# An antibody Fv against a Thermococcus output domain

The site on the Nitrosopumilus output domain-containing protein from Thermococcus posed a mixed chemical problem. Its helices displayed aromatic and methionine side chains among polar and acidic ones, while the adjoining loop was crowded with charges. One antibody Fv had to accommodate both surfaces. All structures and effects on binding here were computational judgements, not measurements.

Target sequence: MKAELNRALIVATAKELLSQFGPHFLPTLEAYLRAKYNATLEIAGEDPAKFYRAVEELFGEFGASMFFYNLLMELHLKPDKRDKETVIALLKKFAGVEDGE

Starting Fv: VH: QITLKESGPTLVKPTQTLTLTCTVSGFSLKVHKVHWIRQPPGKALEWLGVIYALGSPDYNAAFMSRLTITKDNSKNQVVLTMNNMDPVDTATYYCAREDFINLTIDYWGQGTLVTVSS VL: DIQMTQSPSSLSASVGDRVTITCKASQDINDLLAWYQQKPGKAPKLLIYDASNRFTGVPDRFSGSGYGTDFTFTISSLQPEDIATYFCQQDYSTDYTFGQGTKLEIK

Backbone model:
């Protein structure tokens, strides 16, 4: 099972994508995760639902939707719908995280 | 103003390698994706592949053994390489942008006709 | 691959007519369908995305509808500048596929 590799790939891809959007996005998200969730960006692979929530809280509903769709495309995981539930389910499946959370 | 322009040879011989360059203006390759799509004469458009913002490509399974898509963000260029050309590959070749906000292919280049014949 | 079948393959209509073109997908693609206009010798132009969303700058006479497998593109009142080929594209899978096109002429 390549779940550990896939989780690392989510984290690395998220870092690079945020860096391409501009110099402030990655540091801001890292600080927010630390302050509010006592977490690092590793949460992107460990708990995709919580990661989605954090990004949505910080960058708004449209910002999260845009970010996660682009993240999934970079991972070669085109969503068949653009809603939050579909996006989270795809990330959970890719990361090997249990359904039902 | 958003523009894409395809350039390269218009005539290649069978078995040769085609190299086409898409030069873009008015948007950033760092965050936008670029697709390659072709249209054989009198036929439907065929998607060939895409280069993602972070530089990873994805290819149509029917062509993936012959395709390479790369880019240079600083030169605003996306390059298609297609090996082992055959007369059935005669088509107009387009590059097109996928907007990273609307998540759809919105702007296309004018296209370049590539003829494959002896 | 998802096959996209357009009807009709060509049509002729008068200025002011309501024009309807259909696109049928070989499987459910939700609302992930785009419509393009291509005039002779010109690049395709996006008109409609996500089945019904009009792209920026596209006149109100162009509209789209549908969900699942059956999609409709409508020009409410045909204008002379609307002479073109119109085609649909599914945006459901990464192996994007296109309809064969509908050639629209003014009689």
């Amino acid at each position: 099972m390549k779940a550990e590799l896939n989780r690392a790939l989510i984290v690395a891809t998220a870092k690079e994508l945020l860096s391409q959007f501009g110099p402030h996005f990655l540091p801001t998200l890292e600080a927010y995760l630390r302050a509010k969730y006592n977490a690092t960006l590793e949460i992107a692979g460990e708990d995709p639902a919580k990661f989605y929530r954090a990004v949505e809280e910080l960058f708004g509903e449209f910002g999260a939707s845009m970010f996660f769709y682009n993240l999934l495309m970079e991972l070669h995981l085109k969503p068949d719908k653009r809603d939050k539930e579909t996006v989270i389910a795809l990330l959970k499946k890719f990361a090997g995280v249990e359904d039902g959370e | 103003q958003i523009t894409l322009k395809e350039s390269g040879p218009t005539l290649v011989k069978p078995t040769q390698t085609l190299t086409l360059t898409c030069t873009v203006s008015g948007f950033s390759l760092k965050v936008h994706k670029v697709h390659w799509i072709r249209q054989p004469p009198g036929k439907a458009l065929e998607w060939l592949g895409v280069i993602y913002a972070l530089g990873s490509p994805d290819y149509n399974a029917a062509f993936m053994s012959r395709l390479t898509i790369t880019k240079d963000n600083s030169k605003n260029q996306v390059v298609l390489t297609m090996n082992n050309m055959d007369p059935v590959d005669t088509a107009t070749y387009y590059c097109a942008r996928e907007d990273f906000i609307n998540l759809t292919i919105d702007y296309w280049g004018q296209g370049t006709l590539v003829t494959v014949s002896s | 691959d998802i096959q996209m079948t357009q009807s009709p393959s060509s049509l002729s209509a008068s200025v002011g007519d309501r024009v309807t073109i259909t696109c049928k997908a070989s499987q459910d693609i939700n609302d992930l369908l785009a419509w393009y206009q291509q005039k002779p010798g010109k690049a395709p132009k996006l008109l409609i995305y996500d089945a019904s969303n009009r792209f920026t700058g596209v006149p109100d006479r162009f509209s789209g509808s549908g969900y699942g497998t059956d999609f409709t593109f409508t020009i409410s009142s045909l204008q002379p500048e609307d002479i073109a080929t119109y085609f649909c594209q599914q945006d459901y899978s990464t192996d994007y596929t296109f309809g064969q096109g509908t050639k629209l002429e003014i009689k």

Residues were numbered sequentially along each chain, not by an antibody convention.

## The helical face and its edges

Step 1 combined heavy-chain K30Y+Y52H+D58Q with light-chain Y92K. Heavy-chain Lys30 had rested against target Gln20, Tyr52 against target Met73, Glu74 and His76, and Asp58 had hydrogen-bonded to that histidine. Light-chain Tyr92 had hydrogen-bonded to target Asp80. With these installed, the Fv was predicted to be a far inferior binder, and the start remained the current lead. The variant could not be placed reliably, and no single substitution could be blamed.

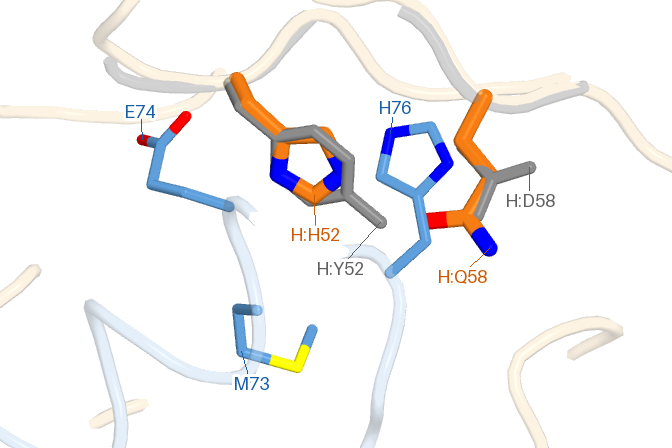
Heavy-chain Y52H+D58Q beside target Met73, Glu74 and His76, with old side chains gray, new ones orange and target residues blue. Throughout, dashed lines are the polar contacts of just the one model drawn; the text goes by what most predictions agree on, which may be fewer bonds.

Step 2, heavy-chain Y52F, removed the hydroxyl from the ring lying against target Met73, Glu74 and His76. The modelled interaction was disfavoured, and tyrosine stayed. Phenylalanine kept the same neighbours, but the hydrogen bond from heavy-chain Asp58 to target His76 disappeared. The hydroxyl may have helped organise this polar edge.

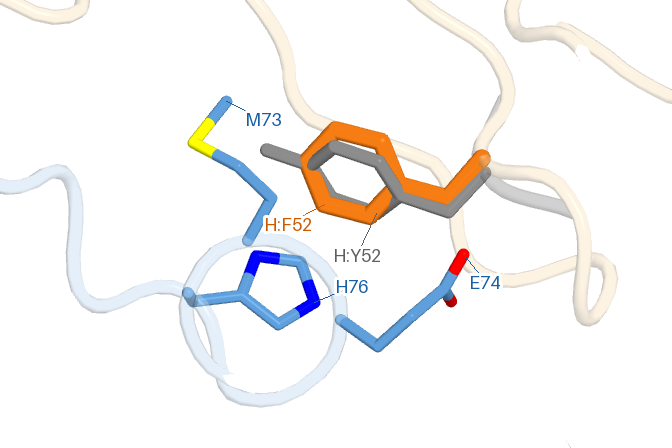
Heavy-chain Y52F with target Met73, Glu74 and His76.

Step 3 was heavy-chain F100Q. The phenylalanine had contacted target Phe21 and Met66, with a backbone hydrogen bond to target Asn70. Predicted affinity was lower than the current lead's. Glutamine retained only the Met66 contact, suggesting that a flexible amide covered this nonpolar patch less well than a ring.

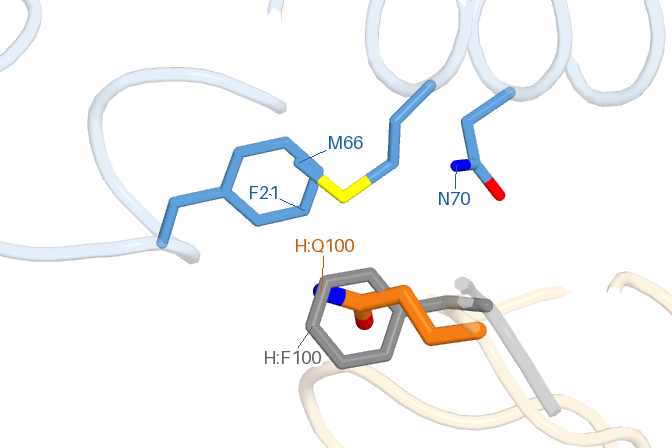
Heavy-chain F100Q with target Phe21, Met66 and Asn70.

Step 4, heavy-chain K33M, replaced a lysine that had hydrogen-bonded to target Asn70 and leaned on Met73. It strengthened the computed association, and the variant became the current lead. Methionine lay against target Tyr69, Asn70 and Met73. New backbone hydrogen bonds joined heavy-chain Lys30 and Ala53 to target Gln20, and heavy-chain Val31 to target Asn70, although contacts with target His76 were lost. Methionine probably offered similar reach without the cost of partly burying a charge.

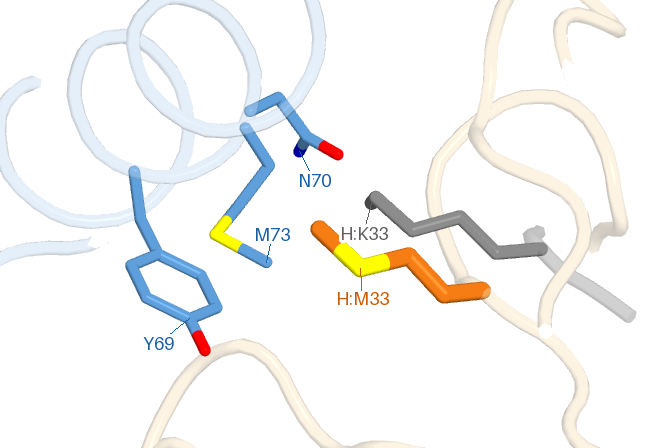
Heavy-chain K33M with target Tyr69, Asn70 and Met73.

## The charged loop and the neighbouring helix

Step 5 was light-chain N30Y, at an asparagine hydrogen-bonded to the backbone of target Asp80. It yielded a far looser predicted binder and was dropped. No dependable bound arrangement emerged, so crowding of the loop by the larger ring remained a conjecture.

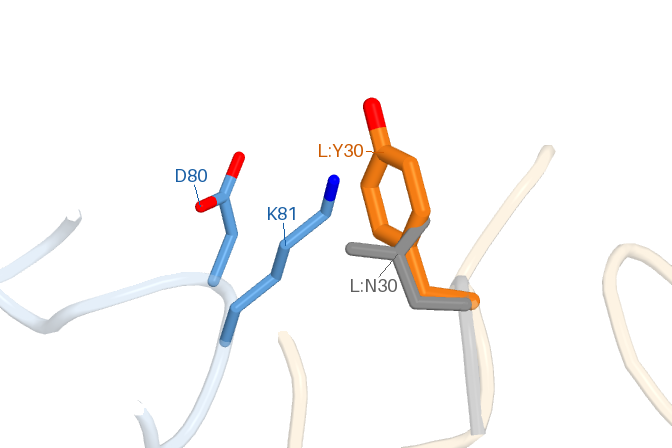
Light-chain N30Y, laid onto the earlier design's pose, with target Asp80 and Lys81.

Step 6, heavy-chain E98F, replaced a glutamate that had touched and hydrogen-bonded to target Tyr69. Benchmarked against the current lead, it ranked about equally for predicted binding and was not kept. Phenylalanine still met Tyr69, and heavy-chain Phe100 gained contacts while others lapsed. Added packing may have offset the missing hydrogen bond.

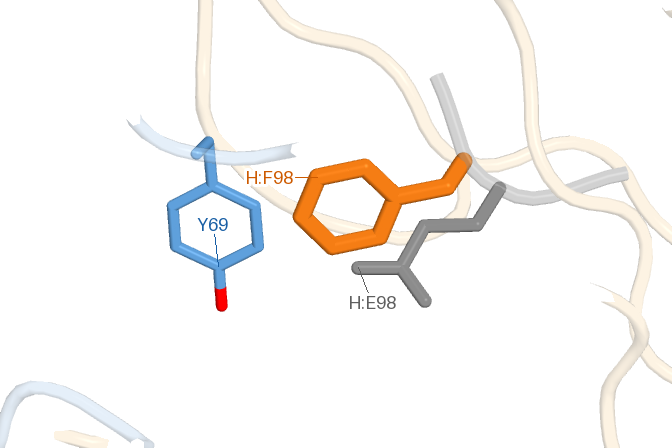
Heavy-chain E98F with target Tyr69.

Step 7, light-chain D50N, neutralised an aspartate salt-bridged to target Arg82. With it installed, the Fv was predicted to be a superior binder and became the current lead. Asparagine made no persistent target contact. However, the backbone of heavy-chain Asn102 bonded to target Arg82, and heavy-chain Leu103 reached target Met73 and Pro79, while heavy-chain Met33 and Glu98 lost contacts. The benefit may have come indirectly, through resettling of CDR-H3.

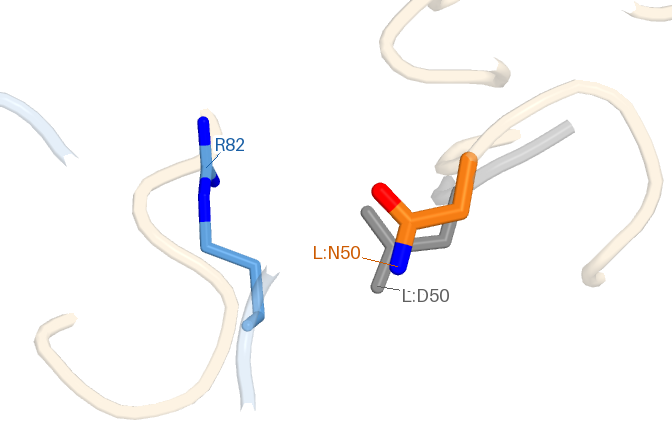
Light-chain D50N with target Arg82.

Step 8, light-chain D95E, lengthened an acidic residue that had no lasting contact with the target. The modelled interaction was essentially unaffected, and aspartate stayed. Glutamate found no partner either, which probably explained the indifference.

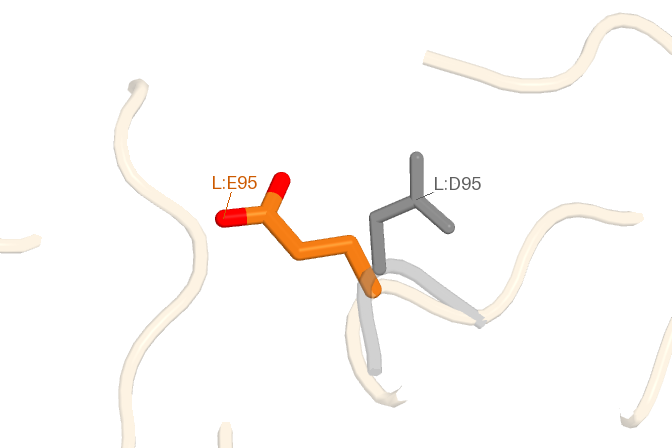
Light-chain D95E, with no target residue near enough to draw.

Step 9 was heavy-chain M33L, where methionine by then touched only target Met73. Predicted affinity was lower than the current lead's. Leucine kept that contact, but despite gains elsewhere, heavy-chain Leu103 left target Met73 and Pro79, and heavy-chain Tyr52 left target Glu74. Hydrophobicity alone seemed insufficient, and the unbranched methionine probably fitted better.

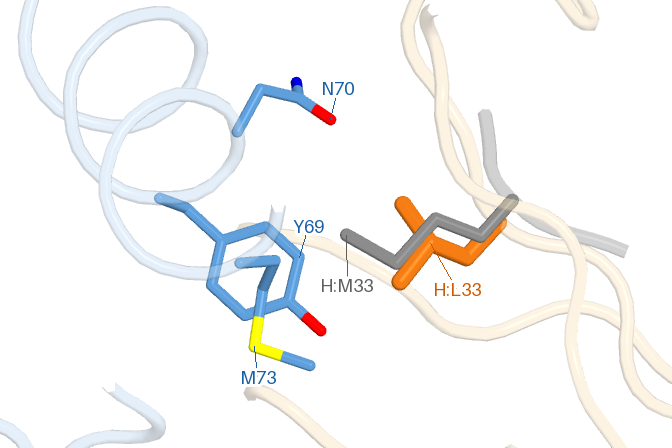
Heavy-chain M33L with target Tyr69, Asn70 and Met73.

Step 10, light-chain T94V, exchanged a hydroxyl for a methyl on a residue resting against target Lys78. It yielded a predicted binder about equivalent to the current lead and was set aside. Valine kept the contact, and heavy-chain Asp58 regained its hydrogen bond to target His76. Shape apparently mattered more here than polarity.

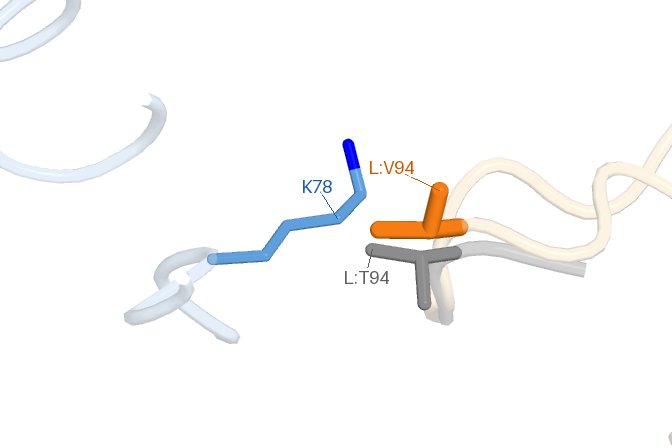
Light-chain T94V with target Lys78.

## The surfaces facing CDR-H3 and CDR-H2

Step 11 was heavy-chain N102E, at a residue whose backbone had hydrogen-bonded to target Arg82. It ranked lower for predicted binding than the current lead. Glutamate only grazed the arginine, and the bond was gone. A nearby opposite charge seemingly could not replace a well-placed backbone.

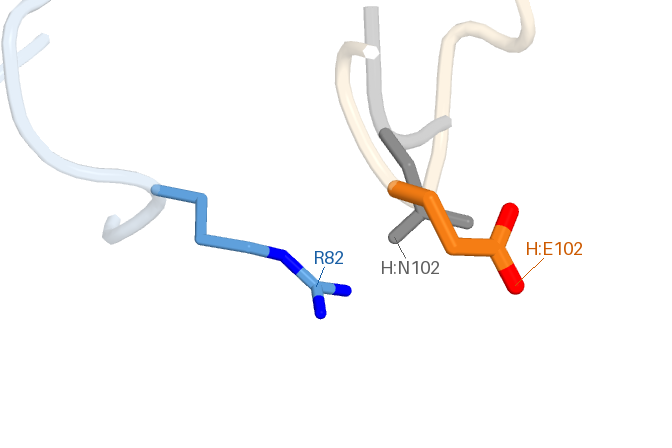
Heavy-chain N102E with target Arg82.

Step 12, heavy-chain L54G, removed a side chain nestled among target Glu16, Leu17, Gln20 and Glu74. The resulting Fv was predicted to be a far inferior binder, so leucine stayed. Glycine preserved the backbone hydrogen bond to Glu74 but none of the packing, and heavy-chain Lys30 and Ala53 lost their backbone bonds to the target. Leucine probably both filled this surface and steadied the neighbouring backbone.

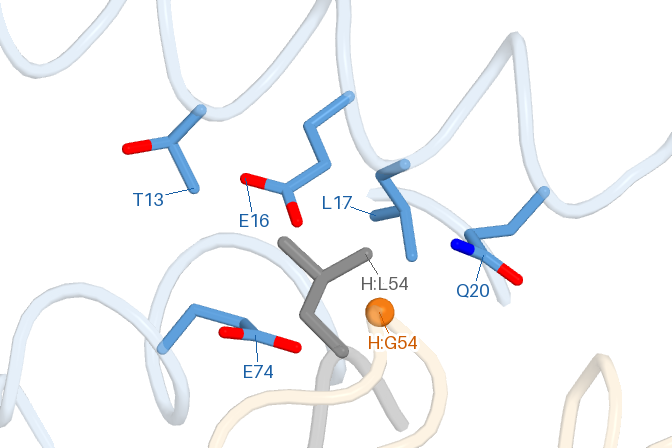
Heavy-chain L54G with target Thr13, Glu16, Leu17, Gln20 and Glu74.

Step 13 combined heavy-chain F100Y+N102D+L103F with light-chain S93A. Heavy-chain Phe100 had covered target Phe62 and Met66, Asn102 had bonded through its backbone to target Arg82, and Leu103 had touched target Tyr69, Met73, Pro79 and Arg82. Light-chain Ser93 had just brushed target Lys78. The modelled interaction was disfavoured, and the current lead stood. The new tyrosine lost Phe62, and the new phenylalanine lost Met73 and Pro79 while adding a backbone bond to Arg82. Aspartate and alanine kept their predecessors' contacts. Bulkier CDR-H3 side chains may have fitted less well, but no substitution was isolated.

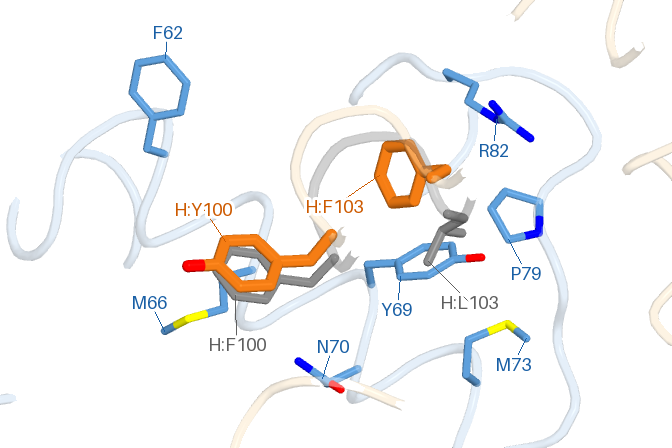
Heavy-chain F100Y+L103F with target Phe62, Met66, Tyr69, Asn70, Met73, Pro79 and Arg82.

Step 14 combined heavy-chain H32Y+N102I+L103Q with light-chain N50D, which reversed step 7. Heavy-chain His32 and light-chain Asn50 had lacked stable target contacts, while heavy-chain Asn102 and Leu103 had the partners described in step 13. The set strengthened the computed association and gave the new current lead. Heavy-chain Tyr32 found no steady partner, Ile102 kept the backbone bond to target Arg82, and Gln103 touched target Tyr69 and Arg82. Light-chain Asp50 restored its salt bridge, and heavy-chain Met33 and Glu98 returned to target Tyr69, though light-chain Leu32 and Asp91 lost contacts with target Arg82. Credit belonged to the set, and the value of the salt bridge may have depended on its surroundings.

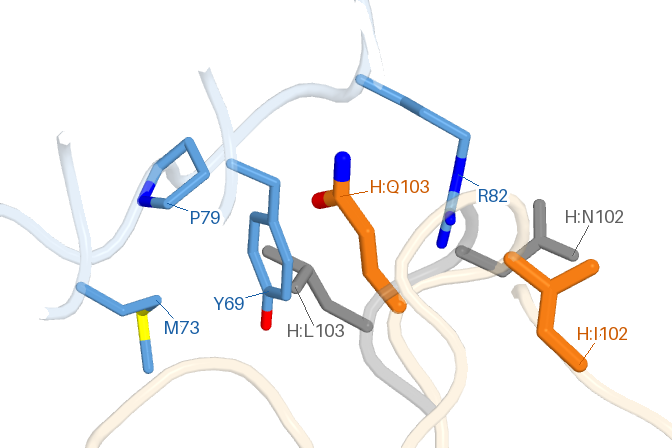
Heavy-chain N102I+L103Q with target Tyr69, Met73, Pro79 and Arg82.

Step 15 was heavy-chain A53N. Alanine had touched target Asn70 and made backbone hydrogen bonds to target Gln20 and Glu74. The substitution yielded a far looser predicted binder and was rejected. Asparagine kept those contacts and added target Leu17, so the contacts did not explain the drop. Burying an amide in a tight space was one possible cost.

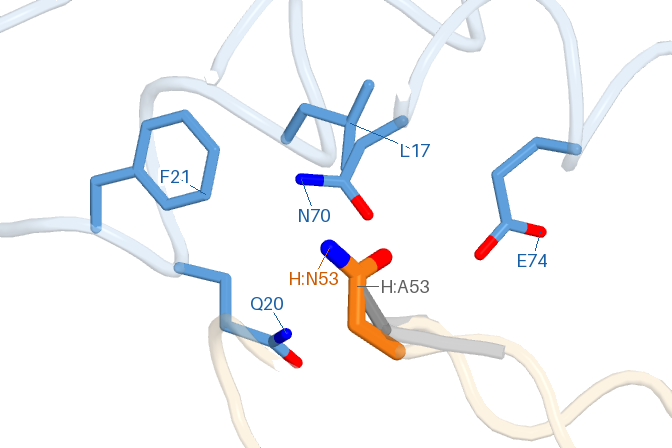
Heavy-chain A53N with target Leu17, Gln20, Phe21, Asn70 and Glu74.

## The whole interface

The best design overall came from step 14 and ranked far above the start for predicted binding, with a confidently modelled interface. It carried heavy-chain H32Y+K33M+N102I+L103Q and the starting light chain.

Final Fv: VH: QITLKESGPTLVKPTQTLTLTCTVSGFSLKVYMVHWIRQPPGKALEWLGVIYALGSPDYNAAFMSRLTITKDNSKNQVVLTMNNMDPVDTATYYCAREDFIIQTIDYWGQGTLVTVSS VL: DIQMTQSPSSLSASVGDRVTITCKASQDINDLLAWYQQKPGKAPKLLIYDASNRFTGVPDRFSGSGYGTDFTFTISSLQPEDIATYFCQQDYSTDYTFGQGTKLEIK

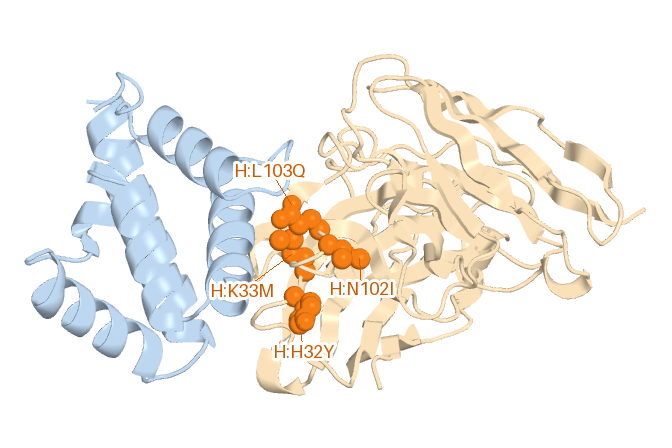
The final complex, with the target pale blue, the binder pale orange and side chains that differ from the start as orange spheres.

On the helices, the predictions favoured fitted nonpolar side chains: heavy-chain Leu54 against target Leu17 and its neighbours, heavy-chain Phe100 over target Phe62 and Met66, and methionine rather than lysine or leucine at heavy-chain 33, beside target Met73. They also preferred a small alanine at heavy-chain 53 and the hydroxyl-bearing tyrosine at 52.

Along the loop, they favoured designs with compact light-chain Asn30 at the backbone of target Asp80 and a backbone hydrogen bond from heavy-chain 102 to target Arg82. The preference at light-chain 50 appeared to depend on context, while heavy-chain 98 and light-chain 94 and 95 tolerated the substitutions tried. The single changes they penalised most were stripping the side chain from heavy-chain 54 and enlarging heavy-chain 53 or light-chain 30.